Mutating a helical minibinder against an ArsR family regulator

The binder covered a mostly helical surface on an ArsR family transcriptional regulator from Pseudonocardiaceae: a hydrophobic patch rich in leucine and alanine, bordered by arginines, glutamates and serines.

Target sequence: METDELGRLLFGRPCRLKLALWILDHPQRRFYQSEPPSDVIAQSAVGVELRRLASLGMLTESSGKERRRIYYDRTDSSLWSIIEAARRSLER

Starting binder, 92 residues: LNFFRRLSRFRNSAATIRLAQRFLSEVLRIARRNGTDAIDALIELIEETIEEARQRQRRRRRRRREDDQEEQQYIELQQEIIRNLRRLRRAL

The predicted pose of the binder on its target:
């Protein structure tokens, strides 16, 4: 899969690009940790990868009132322009 | 671009190499219009990829020689990409 190949080659893991693209396409800036589908990223990996994006400044993490859900918000990081460049290259 | 000639050594298809070239072209287009922040952002992502690969090497040291060689070659490829990105950044 072209997305997987670009993700592996330039980002180290296929799921990183797929996850970032899913977040960019999400209708809202906010999503909860288990919201990305299993065909985008395995649930065993999603927490680690979202924390990695947060450490890069691409997401901010927050907790709901019940401490049971972790939420992330997409930031205005310039790194999102790299994800857009990847999207454009995949569209031809 | 000569950036990606070494990719064929790492079992990448011609289609994968062309996809990486299109991706780089999109990054450069952003950099020419909006400044070199896009190049810096890509370097930041690649540096993170290198750091994770080095951490994997430390954990796997002396398990399998072939895996270590392949990962070291991948790291060297990523470092070459960074050098070329820095050269292009200076030219813009």
């Amino acid at each position: 899969m072209e997305t997987d190949e670009l993700g592996r080659l330039l980002f180290g893991r296929p799921c990183r690009l797929k996850l970032a693209l899913w977040i960019l396409d999400h209708p809202q800036r906010r999503f909860y940790q288990s919201e990305p589908p299993s065909d985008v990223i395995a649930q065993s990996a999603v927490g680690v990868e979202l924390r990695r994006l947060a450490s890069l400044g691409m997401l901010t993490e927050s907790s709901g009132k019940e401490r049971r859900r972790i939420y992330y918000d997409r930031t205005d990081s310039s790194l999102w322009s790299i994800i857009e460049a990847a999207r454009r290259s995949l569209e031809r | 671009l000569n950036f990606f000639r070494r990719l064929s050594r790492f079992r990448n298809s011609a289609a994968t190499i062309r996809l990486a070239q299109r991706f780089l072209s999109e990054v450069l287009r952003i950099a020419r219009r909006n400044g070199t922040d896009a190049i810096d952002a890509l370097i930041e992502l690649i540096e993170e990829t290198i750091e994770e690969a080095r951490q994997r090497q430390r954990r796997r040291r002396r398990r399998r020689r072939e895996d270590d060689q392949e990962e070291q070659q991948y790291i060297e490829l990523q470092q070459e990409i960074i050098r070329n990105l820095r050269r292009l950044r200076r030219a813009l």

All structures and binding outcomes here were computed predictions, not measurements. Each mutant was built on and compared with the reference, the best design up to that point. Residues belong to the binder unless marked as the target's.

1. Introducing glutamine in place of both Glu26 and Glu52, with aspartate in place of Glu44, decreased predicted affinity. Gln26 still lay against target Ala85 and Arg88, and position 44 was peripheral. Gln52 exchanged salt bridges to target Arg16 and Arg52 for a hydrogen bond and packing, so the missing charge was a plausible cause.

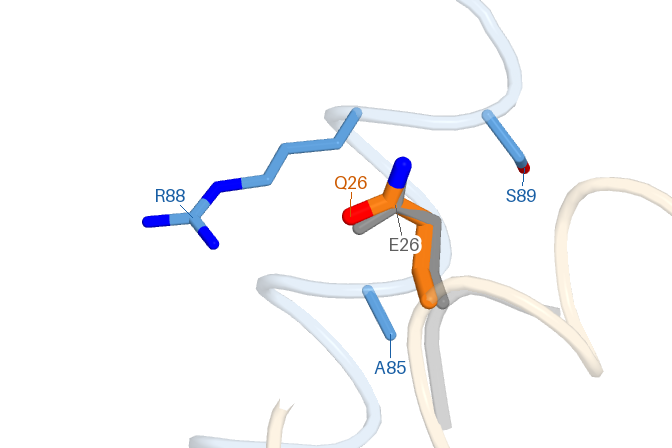
Glutamine in place of Glu26 beside target Ala85, Arg88 and Ser89, with the old side chain gray, the new one orange and target residues blue. The close-ups each come from a single predicted structure, whose polar contacts are dashed; a bond that most other predictions lack is treated as absent in the text.

2. With glutamine in place of Arg29 and isoleucine in place of Leu42, modelled affinity fell far below the reference. Gln29 removed a positive charge near target Arg88, and Ile42 still met target Ile82. Neither explained the drop, although Leu7, Arg22 and Glu26 lost some packing.

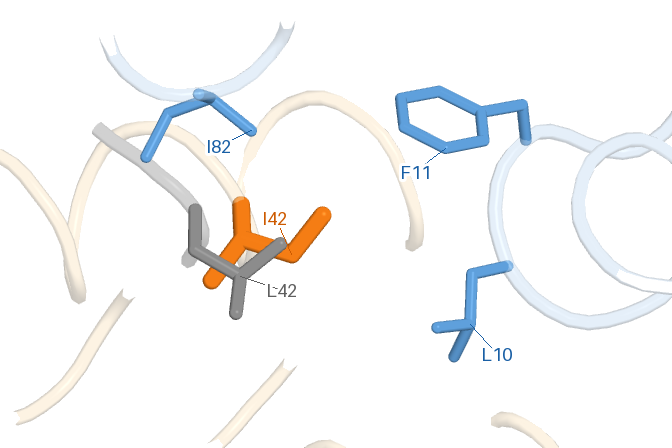
Isoleucine in place of Leu42, with target Leu10, Phe11 and Ile82.

3. For alanine in place of Arg22, leucine in place of Phe23 and serine in place of Glu48, the prediction was much weaker binding. Ala22 lost the hydrogen bond to the backbone of target Ser89, Leu23 no longer reached target Leu6, and Ser48 reduced a salt bridge with target Arg52 to a hydrogen bond. Any of these could have contributed.

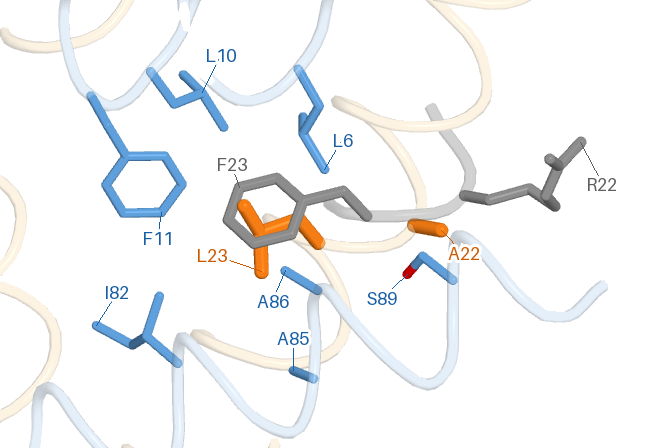
Leucine in place of Phe23 and alanine in place of Arg22, with target Leu6, Leu10, Ile82 and Ser89.

4. Given isoleucine in place of Leu19, glycine in place of Ala38 and lysine in place of Tyr74, the binder was expected to bind less readily. Ile19 kept its neighbours, but Lys74 gave up hydrogen bonds to the backbone of target Arg8 and Leu9 and brought a like charge near that arginine. Glycine may also have loosened the binder's third helix.

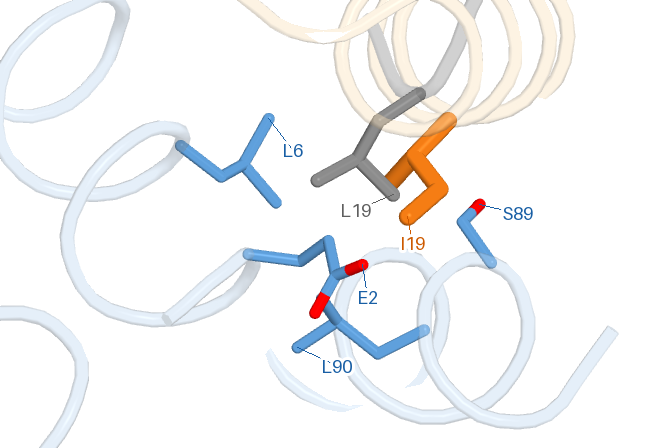
Isoleucine in place of Leu19, with target Glu2, Leu6, Ser89 and Leu90.

5. Putting lysine in place of Glu26 and aspartate in place of Glu52 left predicted affinity about unchanged. Asp52 kept both salt bridges and added one to target Arg13, suggesting that a shorter acid could serve this basic patch. Lys26 rested against target Arg88 and Ser89 despite the charge reversal.

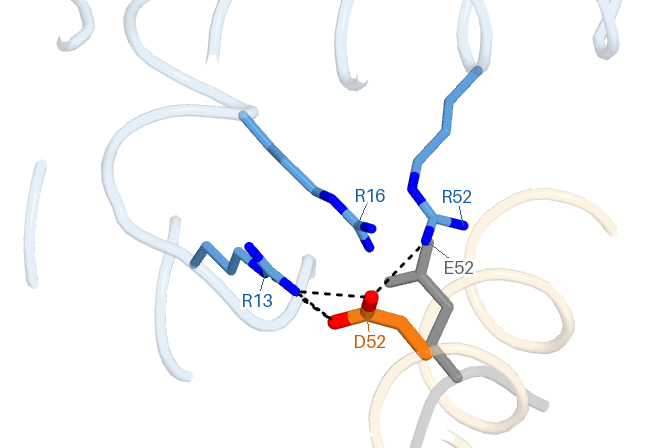
Aspartate in place of Glu52, with target Arg13, Arg16 and Arg52.

6. With phenylalanine in place of Leu19, glutamine in place of Glu26 and isoleucine in place of Leu45, computed affinity was lowered. Gln26 kept its contacts and Ile45 added target Leu79. Phe19 lost target Leu6 and Ser89, so the ring may have fitted this site poorly.

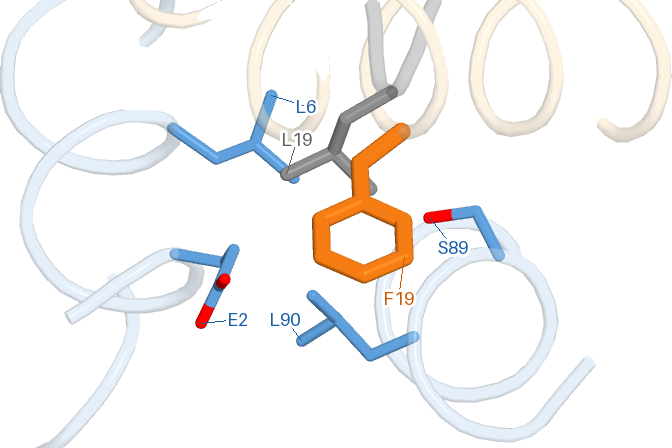
Phenylalanine in place of Leu19, with target Glu2, Leu6, Ser89 and Leu90.

7. For serine in place of Phe23 and tryptophan in place of Glu52, predicted binding was greatly weakened. The mutant could not be placed reliably on the target, leaving its contacts unknown. It lacked both the ring that had covered target Leu6, Leu10, Ile82, Ala85 and Ala86 and the acid that had paired with target Arg16 and Arg52.

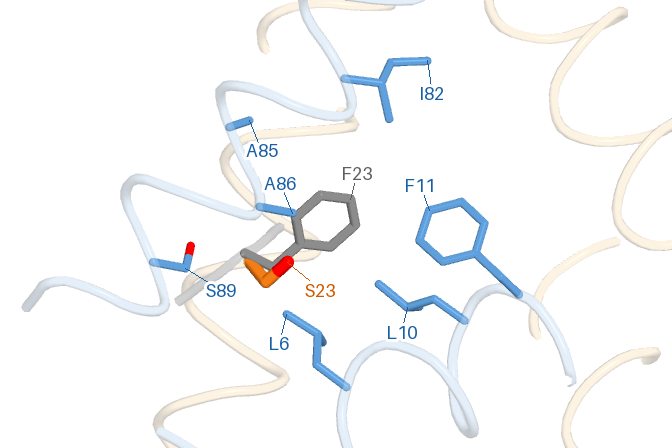
Serine in place of Phe23, with target Leu6, Leu10, Ile82, Ala85 and Ala86.

8. Carrying arginine in place of Glu26 and leucine in place of Ile30, the binder was expected to bind much as before. Arg26 kept target Ala85 and Arg88 and added target Ser89, while Leu30 only grazed target Ser81 and Ala85. Position 26 again seemed not to need a negative charge.

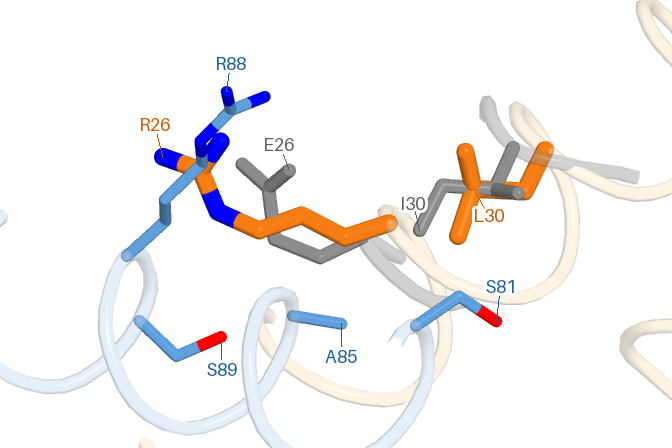
Arginine in place of Glu26 and leucine in place of Ile30, with target Ser81, Ala85, Arg88 and Ser89.

9. Introducing leucine in place of both Phe23 and Glu26, with lysine in place of Glu44, sharply decreased predicted affinity. The binder shifted: Leu23 left target Ile82, Ala85 and Ala86, and Leu26 moved onto target Leu6, while Lys44 stayed marginal. The reshaped hydrophobic face of the binder's second helix may have favored a poorer alignment.

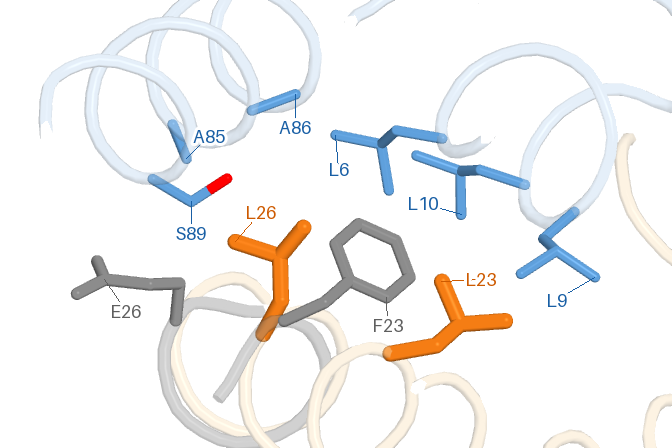
Leucine in place of Phe23 and Glu26, with target Leu6, Leu9 and Leu10 and the old binder overlaid on the new pose.

10. With aspartate in place of both Ala41 and Ile81, modelled affinity stayed near the reference. Asp41 gained a hydrogen bond to target Ser78, and Asp81 made no lasting contact. Tyr74 and Gln78 lost their hydrogen bonds to the target backbone while Arg6 gained one, so the changes may have cancelled.

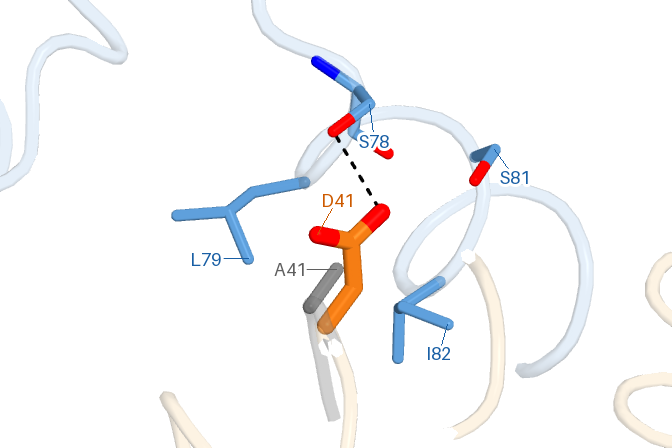
Aspartate in place of Ala41, with target Ser78, Leu79 and Ile82.

11. For valine in place of Leu19, serine in place of Ala38 and alanine in place of Leu77, the prediction was essentially unchanged binding. Val19 retained target Glu2, Leu6, Ser89 and Leu90, so a smaller aliphatic group apparently sufficed. The other two positions had little contact to lose.

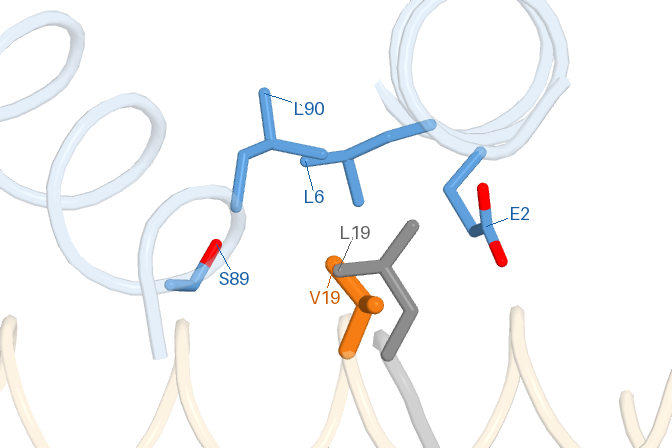
Valine in place of Leu19, with target Glu2, Leu6, Ser89 and Leu90.

12. Given glutamine in place of Arg29 and phenylalanine in place of Leu42, the binder was expected to bind more readily. Phe42 reached target Phe11 as well as target Ile82, and Gln29 removed a like charge near target Arg88. Mutant 2 differed only in having Ile42, so phenylalanine clearly beat isoleucine, probably by filling the hydrophobic patch better. Both mutations were carried into the new reference.

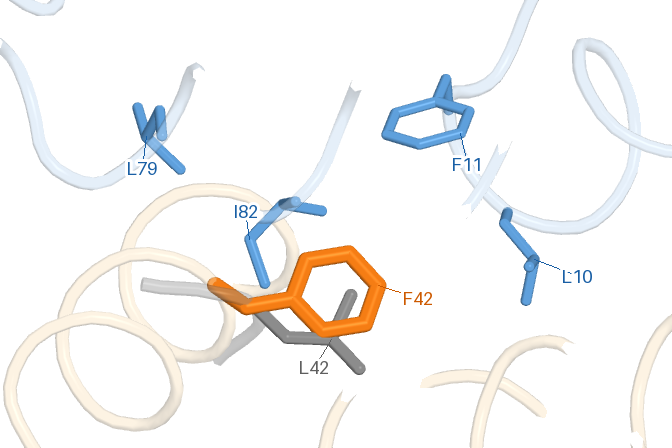
Phenylalanine in place of Leu42, with target Leu10, Phe11, Leu79 and Ile82.

13. Introducing aspartate in place of Glu26, glycine in place of Ala41 and phenylalanine in place of Glu52 greatly decreased predicted affinity. Asp26 formed salt bridges with target Arg88 and Arg92, but Phe52 lost those with target Arg16 and Arg52, and Gly41 scarcely reached target Leu79. The new ion pairs apparently could not compensate.

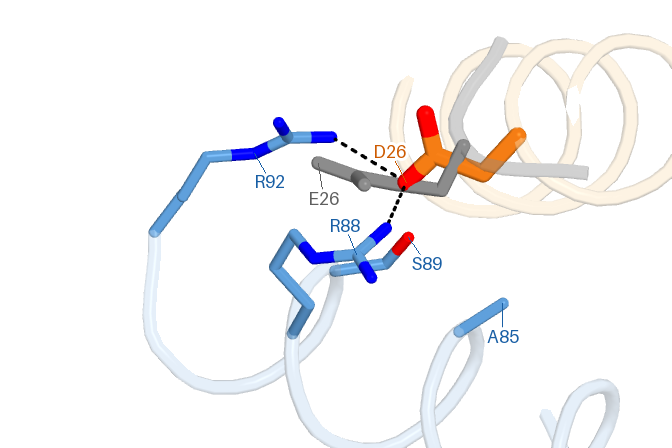
Aspartate in place of Glu26, with target Ala85, Arg88 and Arg92.

14. With phenylalanine in place of Leu7, leucine in place of Asn12 and aspartate in place of Tyr74, computed affinity was about level with the reference. Positions 7 and 12 hardly engaged the target. Asp74 traded tyrosine's packing and hydrogen bonds to the target backbone for a salt bridge with target Arg8, perhaps an even exchange.

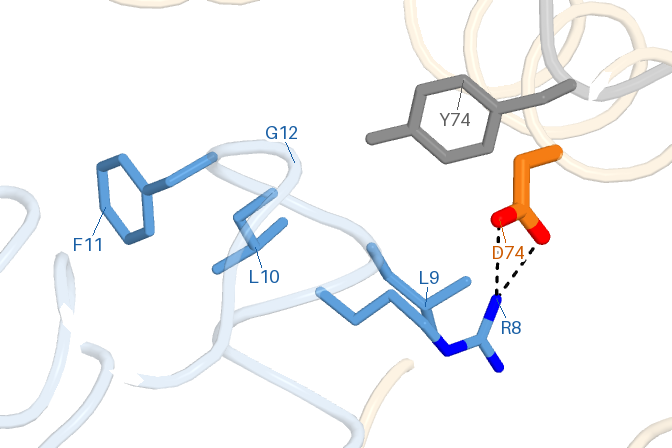
Aspartate in place of Tyr74, with target Arg8, Leu9 and Gly12.

15. For asparagine in place of Glu26, valine in place of Thr49 and arginine in place of Tyr74, predicted binding improved. Asn26 added hydrogen bonds to target Ser89 and the backbone of target Ala85. Val49 settled against target Phe11, which the more polar threonine had only brushed. Arg74 lost tyrosine's hydrogen bonds but lay along target Arg8 and Leu9 despite the like charge. No single mutation could be credited, and all three passed into the new reference.

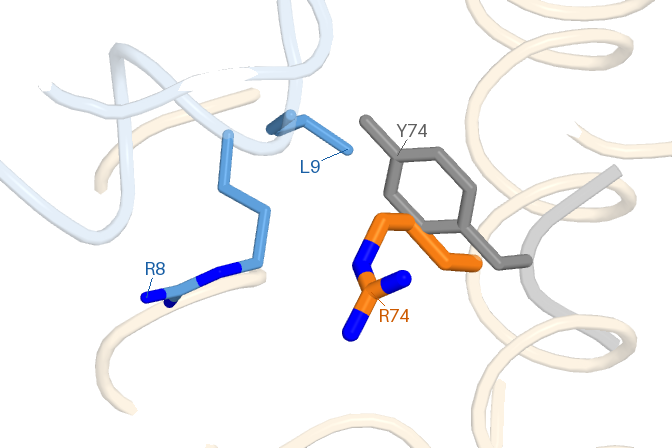
Arginine in place of Tyr74, with target Arg8 and Leu9 and the old binder overlaid on the new pose.

16. Carrying leucine in place of Phe23 and arginine in place of Ala38, the binder was expected to bind far less readily. Arg38 gained a hydrogen bond to target Ser81, but both positions lost target Ile82, and Phe42 lost target Phe11. Poorer hydrophobic packing was a likely reason.

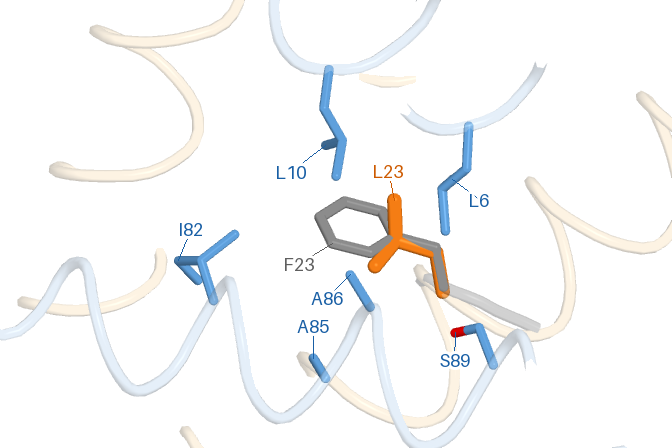
Leucine in place of Phe23, with target Leu10, Ile82, Ala85 and Ala86.

17. Putting leucine in place of Phe23, glutamine in place of Ala41 and alanine in place of Arg74 decreased predicted affinity. Gln41 kept target Leu79, but Leu23 again fell short of target Ile82, and Phe42 again left target Phe11. Ala74 shed both the like charge and the packing against target Arg8 and Leu9, so the cause remained ambiguous.

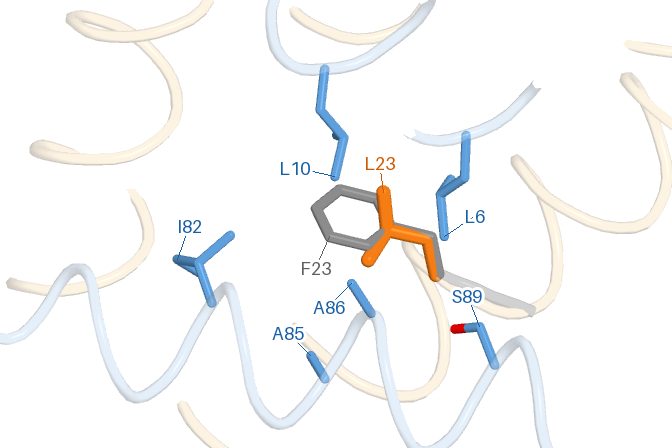
Leucine in place of Phe23, with target Leu10, Ile82 and Ser89.

18. With leucine in place of Phe42 and alanine in place of Gln78, modelled affinity was lower than the reference's. Leu42 kept target Ile82 but lost target Leu10 and Phe11, consistent with a preference for the ring. Ala78 also lost a hydrogen bond to the backbone of target Leu9, which may have contributed.

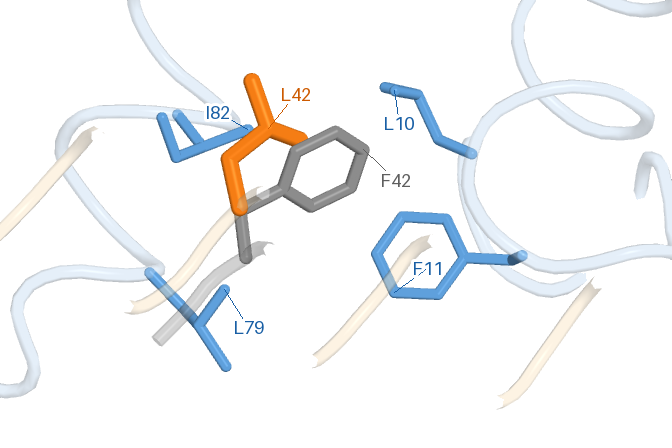
Leucine in place of Phe42, with target Leu10, Phe11 and Ile82.

19. For methionine in place of Thr16, lysine in place of Ala20 and tyrosine in place of Glu52, the prediction was much weaker binding. Met16 lost the hydrogen bond to target Glu5, Tyr52 lost the salt bridge to target Arg16, and Lys20 found no stable partner. The missing polar pairings probably mattered.

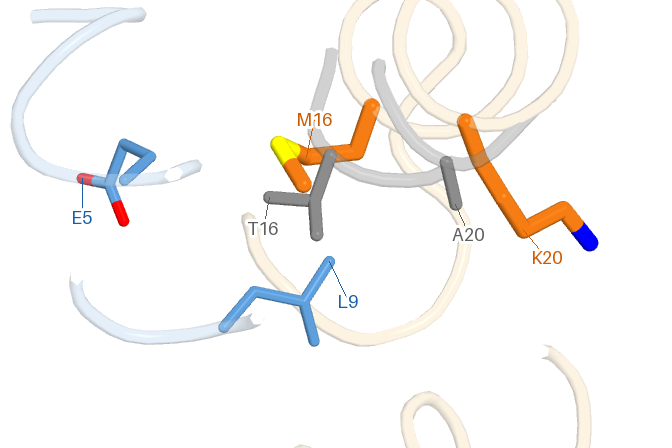
Methionine in place of Thr16 and lysine in place of Ala20, with target Glu5 and Leu9.

The best design overall was mutant 15, carrying Asn26, Gln29, Phe42, Val49 and Arg74. It was predicted to bind far better than the start, with a confidently modelled interface.

Final binder: LNFFRRLSRFRNSAATIRLAQRFLSNVLQIARRNGTDAIDAFIELIEEVIEEARQRQRRRRRRRREDDQEEQQRIELQQEIIRNLRRLRRAL

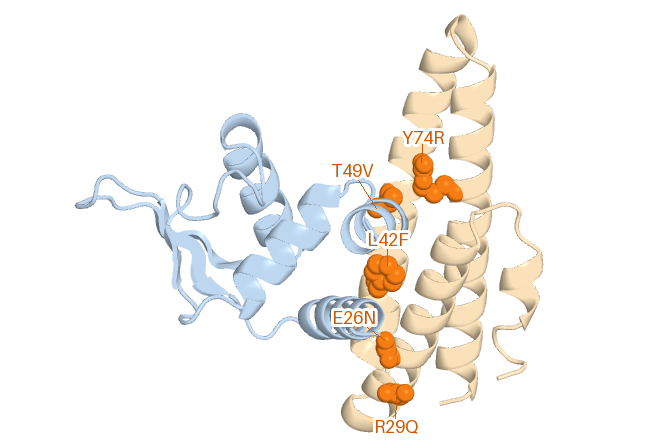
The final complex, with the target pale blue, the binder pale orange and side chains that differ from the start as orange spheres.

Mutations always came in groups, so preferences at single positions are inferences. The predictions favored an aromatic centre, Phe23 and Phe42, over target Leu10, Phe11 and Ile82, flanked by aliphatic side chains at 19, 45 and 49. Around it they favored an acid at 52 facing target Arg16, and hydrogen bonds from Thr16 to target Glu5, from Arg22 and Asn26 to target Ser89, and from Gln78 to the backbone of target Leu9. Neutral glutamine was accepted at 29, and tyrosine, aspartate or arginine at 74.

The predictions argued against shrinking Phe23 or removing the charge at 52, since every mutant that did either fared worse. Isoleucine at 42, phenylalanine at 19 and glycine in the binder's third helix also looked worth avoiding, on thinner evidence.